The chemical problem at this site on TusB, a sulfur relay protein from Vibrio, was how to cover an exposed hydrophobic patch on a helix while accommodating the acidic side chains around it. Nonpolar groups benefit from burial, whereas carboxylates pay a price for it unless they find polar partners.

Target sequence: MLHIIKTIDAIEDSLLFSHLDDQFILVEDAVYGLISQKVLNGPIKDHLDHCYALAQDVQARGLDVQSIFKSQLVDFDAFVGLTEMHIQTMTWE

Starting design, a 79-residue helical minibinder: MRRLIDFLDRVPEALRPYVERGEIPADEIRTIFANVRRRWKARLEANADRPEMTEAELDAAIDEYGDRLLSIAEAVAAA

A model of the two together, with the target as the first chain:
């Protein structure tokens, strides 16, 4: 399942209900979580290698994400590719 | 066919807010759906002995969903 996470407040719930093979993409204001020590020290810490962020939303907000996460930034084409890889998507707001 | 339609139903929902805000221009939408078409044609060729759909069915489905987003993008650009 691909989890599309639109808010910081939804990050924890999406991770709590996830399975081993699930992937995550942070979109909209959820991308602010990537510059929050509170968020990065929380449940997302163990999921960073399968958590992506939409580059458009990061750039639009002027965020300077840590270099370890830069390989997890995706454009719209890659976002569509993530959706294609999974039978289901769930959107969290 | 069901896998393609289930996937294509999700793409407009994911991208529509960005298209409506003018953040994805029509040329980028065309490129995205050209890449989808290429990947699914490769999948059909890999399974040619038991194909999920015809190439005509694939093209029609991709055109239908791509045209939905393109119509929005063109309307936004004209406004």
């Amino acid at each position: 399942m691909l989890h599309i996470i639109k808010t910081i407040d939804a990050i924890e719930d999406s991770l709590l209900f996830s399975h081993l093979d699930d992937q995550f993409i942070l979109v909209e204001d959820a991308v602010y979580g990537l510059i929050s020590q509170k968020v990065l020290n929380g449940p997302i810490k163990d999921h960073l290698d399968h958590c992506y962020a939409l580059a458009q939303d990061v750039q639009a907000r002027g965020l300077d994400v840590q270099s370890i996460f830069k390989s997890q930034l995706v454009d719209f084409d890659a976002f569509v590719g993530l959706t294609e890889m999974h039978i289901q998507t769930m959107t969290w707001e | 066919m069901r896998r393609l339609i289930d996937f294509l139903d999700r793409v407009p929902e994911a991208l529509r807010p960005y298209v409506e805000r003018g953040e994805i221009p029509a040329d980028e939408i065309r490129t995205i759906f050209a890449n989808v078409r290429r990947r699914w044609k490769a999948r059909l060729e890999a399974n040619a002995d038991r194909p999920e759909m015809t190439e005509a069915e694939l093209d029609a489905a991709i055109d239908e969903y791509g045209d939905r987003l393109l119509s929005i993008a063109e309307a936004v650009a004209a406004a």

The target's Phe76, Phe79 and Val80 formed the patch, bordered by Asp57, Asp77 and Glu84. All structures and binding effects here were computed predictions, and none was measured.

## Step 1: I32W + R43F

In the binder's second helix, Ile32 sat against target Phe76, Asp77 and Val80, while Arg43 only grazed target Glu84. Making both aromatic was computed to be strongly unfavorable relative to the start. No reliable binding arrangement emerged, so there were no new contacts to interpret. Tryptophan may have been too bulky, but the two mutations were not separated.

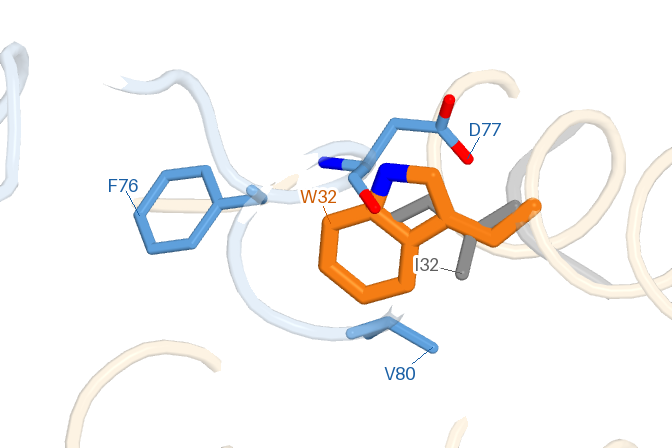
I32W, laid onto the earlier design's pose, is shown with the old side chain gray, the new one orange, and target Phe76, Asp77 and Val80 blue. Here and below, any dashes link polar atoms that lie close in one sampled model; the description keeps to bonds found in a majority of the models.

## Step 2: E45A + A48P + L70V

The binder's Glu45 (helix 2), Ala48 (a loop) and Leu70 (helix 3) had no consistent contact with the target. The combination was computed to be favorable and became the current lead. The replacements also stayed off the interface. Elsewhere, binder Arg10 and Glu13 gained hydrogen bonds to target Thr89 and Thr91, respectively, and binder Leu15 left target Phe79. Proline might have stiffened the loop, though any effect was apparently indirect.

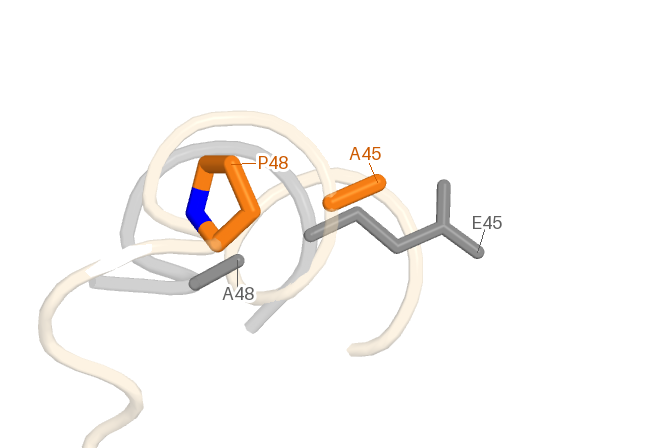
E45A and A48P are shown with no target residue close enough to draw.

## Step 3: D6N + E13D

On binder helix 1, Asp6 had no regular partner, and Glu13 hydrogen-bonded to target Thr91. This pair came out favorable in the computation and was carried forward. Asn6 just brushed target Ile87, and the shorter Asp13 lost the hydrogen bond, so the contacts did not explain the gain.

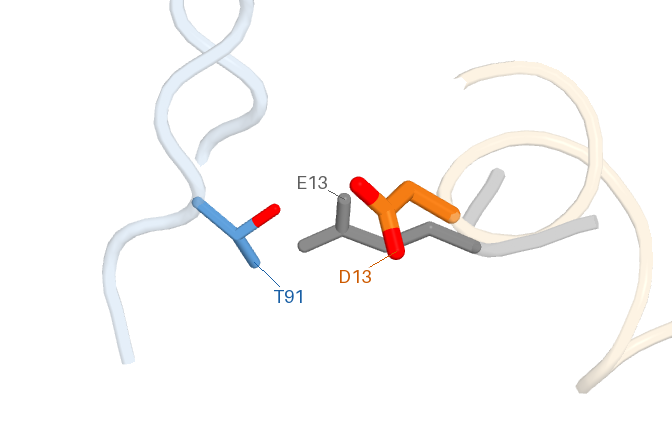
E13D is shown with target Thr91.

## Step 4: Y18S + I24V

Binder Tyr18, in helix 1, lay against target Leu54, Asp57 and Phe76 and hydrogen-bonded to Asp57. The binder's loop residue Ile24 also touched Phe76. Shrinking both was computed to be very unfavorable, and the current lead stood. Ser18 and Val24 each reached only Phe76, and hydrogen bonds to target Thr89 and Gln56 disappeared elsewhere. The likeliest cost was the missing ring, since serine covers far less surface.

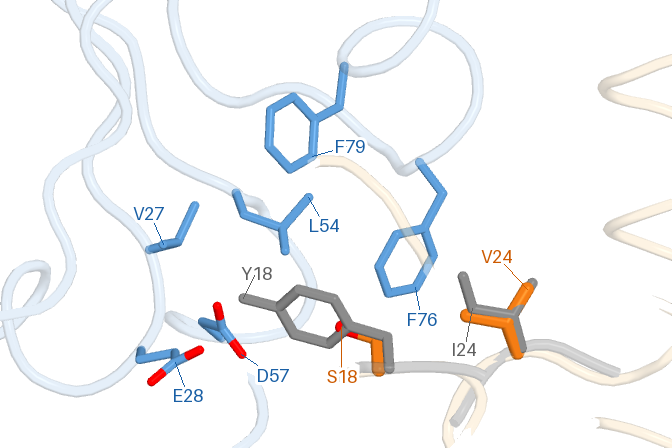
Y18S and I24V are shown with target residues including Leu54, Asp57 and Phe76.

## Step 5: R10T + I24L

From binder helix 1, Arg10 hydrogen-bonded to target Thr89 and to the backbone of Thr83 and His86, while binder Ile24 rested on target Phe76. The computed effect was unfavorable. Leu24 preserved its contact, but Thr10 merely leaned on Thr89. Threonine was probably too short to reproduce arginine's network, and a new bond from binder Asn6 to the His86 backbone apparently did not compensate.

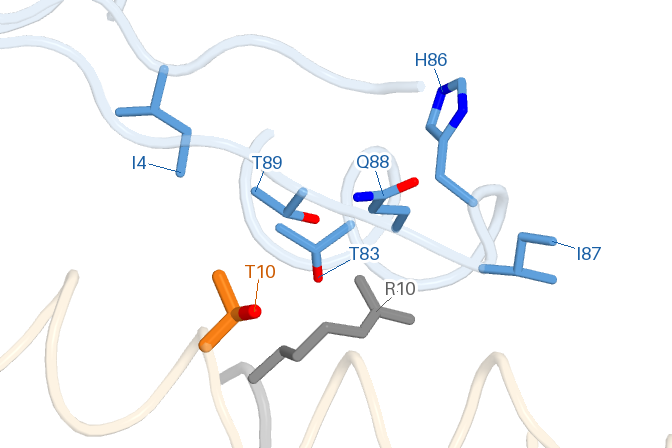
R10T is shown with target residues including Thr83, His86 and Thr89.

## Step 6: P12L + A34G

Neither Pro12 in binder helix 1 nor Ala34 in helix 2 engaged the target consistently. Their replacement was computed to be favorable, and the current lead took on both mutations. Leu12 and Gly34 made no lasting contacts either, although binder Glu23 now nestled against target Gln56. A subtle shift in the helices was plausible, but the cause remained unclear.

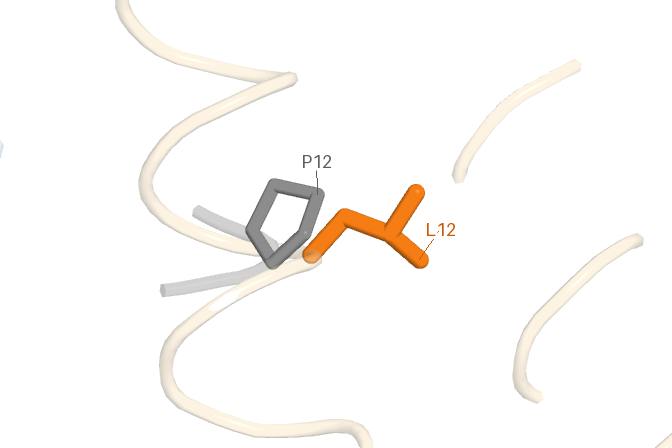
P12L is shown without target residues, as none lay near enough.

## Step 7: E23K + I24V

The binder's loop residue Glu23 hydrogen-bonded to target Gln56 but sat near the like charge of target Asp57. Its neighbor Ile24 touched target Phe76. Computationally the pair was neutral, and it was not kept. Lys23 touched Gln56 without the hydrogen bond, so relief of repulsion may have offset that loss. Val24 still met Phe76, and its apparent tolerance here pointed toward Y18S as the problem in step 4.

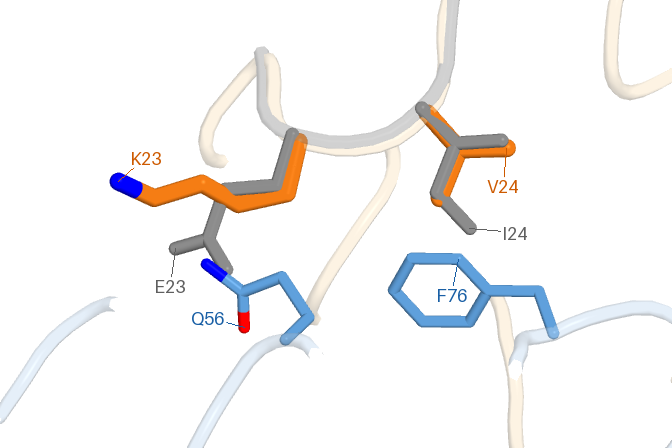
E23K and I24V are shown with target Gln56 and Phe76.

## Step 8: F7M + R10P + N35D

Phe7, in binder helix 1, covered target Val80, Thr83 and Glu84. Binder Arg10 held the target backbone, and Asn35 in helix 2 hydrogen-bonded to target Asp77. Together the mutations were computed to be highly unfavorable. Met7 retained only Glu84, Pro10 touched target Thr89 without hydrogen bonding, and Asp35 put a negative charge beside Asp77. Each could have hurt, as could proline's tendency to disrupt a helix.

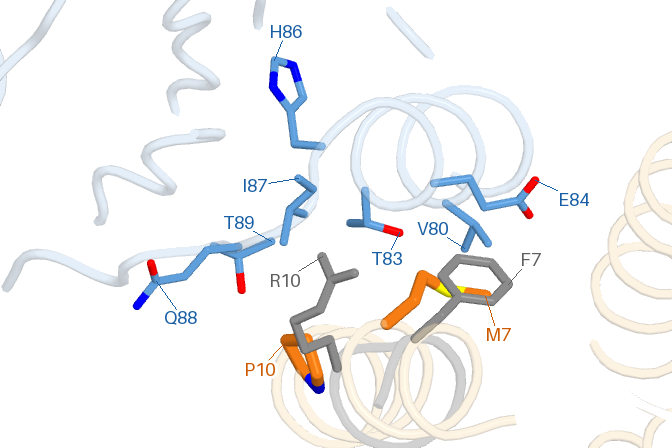
R10P and F7M are shown with target residues including Val80, Thr83, Glu84 and Thr89.

## Step 9: F7Q + L15V + E28N

Binder Phe7 spanned target Val80, Thr83 and Glu84, and Leu15, further along helix 1, contacted target Phe76 and Val80. The binder's Glu28, in helix 2, skimmed Phe76. The prediction was unfavorable by a wide margin. Gln7 kept just Glu84, Val15 scarcely reached target Phe79, and Asn28 had no stable partner. Uncovering Val80 from two sides was a likely cause.

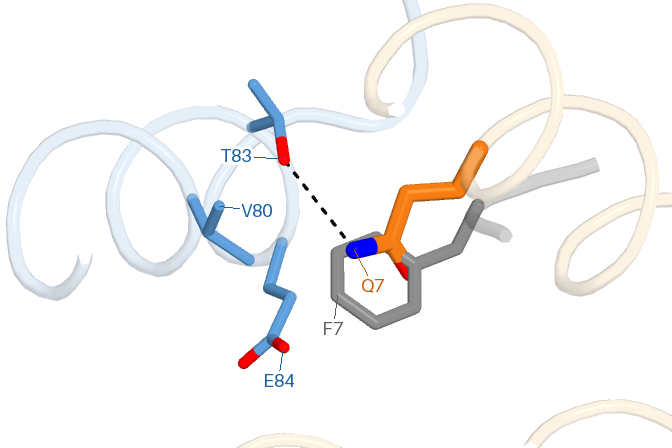
F7Q is shown with target Val80, Thr83 and Glu84.

## Step 10: F7T + E28V

This step altered binder Phe7, over target Val80, Thr83 and Glu84, and binder Glu28, at the edge of target Phe76. It was computed to be unfavorable. Thr7 touched Glu84 alone, and Val28 made no consistent contact. Binder Val11, Asn35 and Val36 picked up packing nearby, but presumably too little to replace the ring.

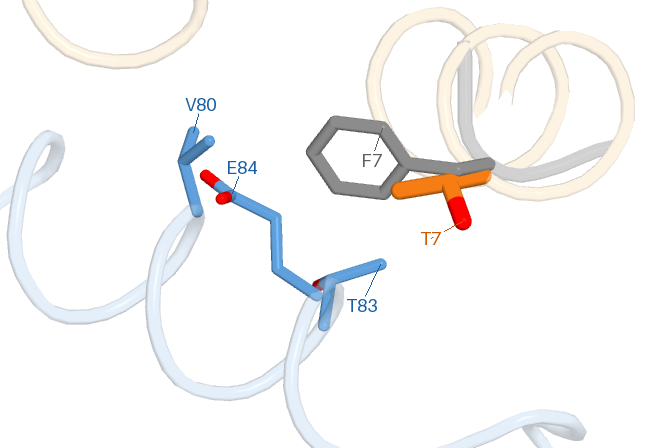
F7T is shown beside target Val80, Thr83 and Glu84.

## Step 11: F7L + R39S

Arg39 in binder helix 2 formed a salt bridge with target Glu84, which binder Phe7 touched along with Val80 and Thr83. A large unfavorable effect was computed for the pair. Leu7 held Thr83 and Glu84 but missed Val80, and Ser39 offered Glu84 only an uncharged hydrogen bond. Reduced coverage and lost charge pairing may both have contributed.

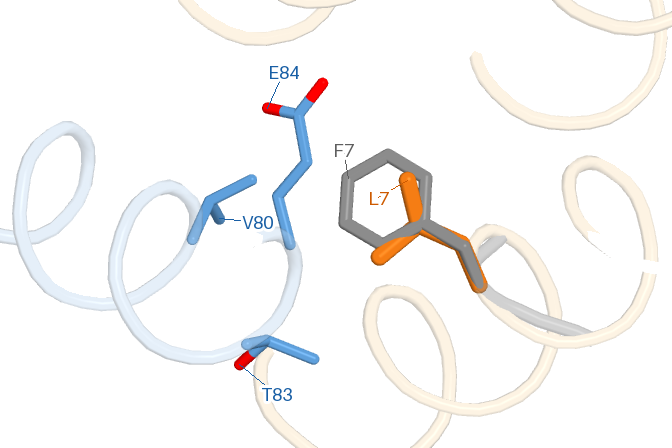
F7L is shown with target Val80, Thr83 and Glu84.

## Step 12: D13E + I72E

Binder Asp13 (helix 1) and Ile72 (helix 3) both lacked persistent target contacts. Predicted binding was essentially unchanged, so the current lead stayed. Neither glutamate engaged the target, and binder Glu23 lost its hydrogen bond to target Gln56. Restoring Glu13 did not restore its earlier bond to target Thr91, suggesting that interaction had been marginal.

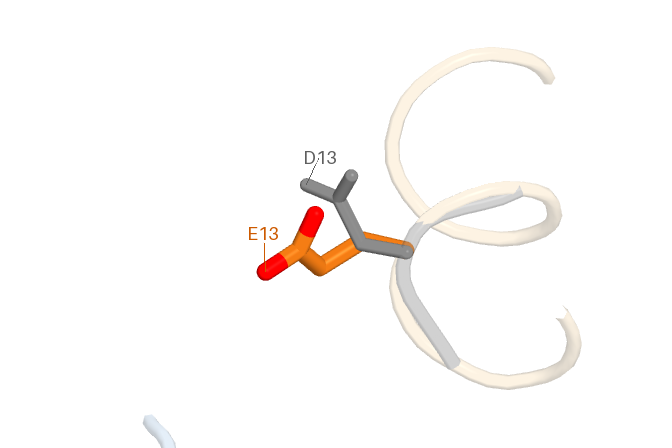
D13E is shown with no target residue within drawing range.

## Step 13: F7N + L15V

Binder Phe7 and Leu15 shared target Val80, with the former also on Thr83 and Glu84 and the latter on Phe76. Replacing them was computed to be unfavorable. Asn7 touched Glu84 and hydrogen-bonded to both the backbone and side chain of Thr83, while Val15 barely reached Val80. The new polar bonds seemed a poor trade for nonpolar coverage.

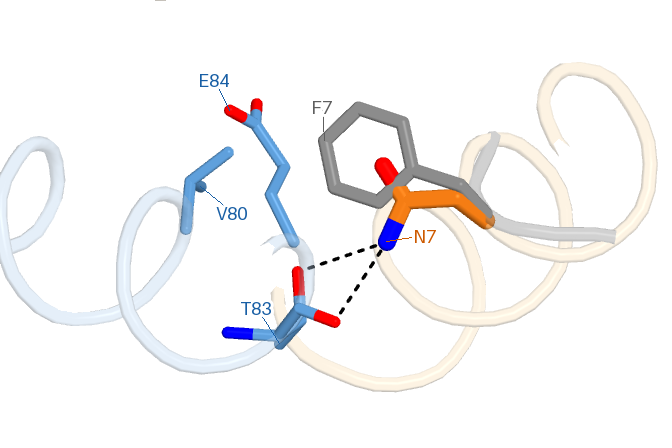
F7N is shown with target Val80, Thr83 and Glu84.

## Step 14: M1R + N47Q

Met1 at the binder's N-terminus and Asn47 in a loop had no settled contact with the target. The computation rated this pair unfavorable. Neither replacement gained a partner, and the only loss was binder Glu23's packing against target Gln56, which offered little explanation.

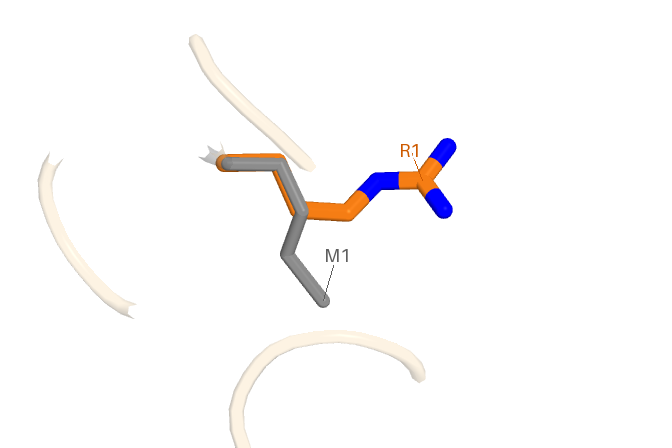
M1R is shown with no target residue near enough to include.

## Step 15: Y18F + W40K

Binder Tyr18 contacted target Leu54 and Phe76 and hydrogen-bonded to Asp57, while Trp40 in binder helix 2 donated a hydrogen bond to target Glu84. The result was computed to be about neutral, and neither mutation was adopted. Phe18 lost Asp57 but lay against target Val27, Glu28, Leu54 and Phe76. Lys40 formed a salt bridge with Glu84, and binder Arg21 formed another with target Glu28. The ring probably mattered more than its hydroxyl, although the new charge pairs could have masked a cost.

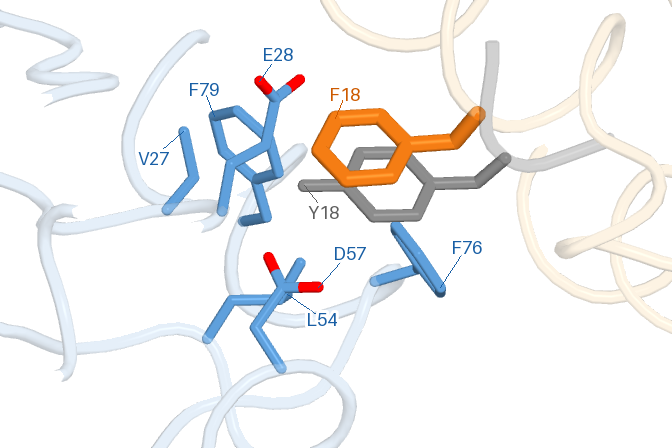
Y18F is shown with target Val27, Glu28, Leu54, Asp57, Phe76 and Phe79.

## Step 16: F7N + I32N

Binder Phe7 covered target Val80, Thr83 and Glu84, and binder Ile32 covered target Phe76, Asp77 and Val80. Two asparagines here were computed to be strongly unfavorable. Asn7 again hydrogen-bonded to Thr83, and Asn32 kept only Asp77. Neither reached Val80, which likely left the hydrophobic patch poorly buried.

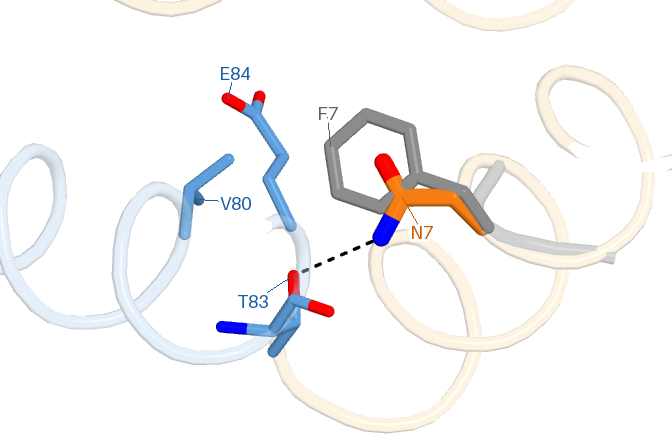
F7N is shown alongside target Val80, Thr83 and Glu84.

## The resulting design and its interface

The best design came from step 6 and carried D6N + P12L + E13D + A34G + E45A + A48P + L70V. It was computed to be far more favorable than the start, with a confidently predicted interface. All the retained mutations lay outside the main contacts and arrived in groups, so none could be credited individually.

Final sequence: MRRLINFLDRVLDALRPYVERGEIPADEIRTIFGNVRRRWKARLAANPDRPEMTEAELDAAIDEYGDRLVSIAEAVAAA

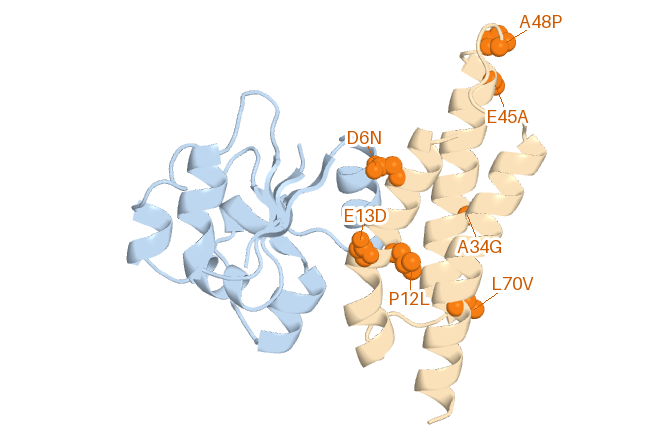
The final complex is shown with the target pale blue, the binder pale orange, and side chains that differ from the start as orange spheres.

The predictions favored a binder that covered target Phe76, Phe79 and Val80 with well-fitted nonpolar side chains. On the binder, that meant phenylalanine at 7, an aromatic ring at 18, and aliphatic residues at 11, 14, 15, 24 and 32. Every variant lacking Phe7 fared worse, though each also carried other mutations.

Around that core, the predictions favored polar partners: binder Arg10 for the target backbone at Thr83 and His86, binder Asn35 for target Asp77, and binder Arg39 plus a donor or cation at 40 for target Glu84. The changes to avoid, judging from these combined mutations, were smaller or polar residues at 7, 15 and 32, great bulk at 32, loss of the ring at 18, short replacements for either of those arginines, and a carboxylate facing target Asp77.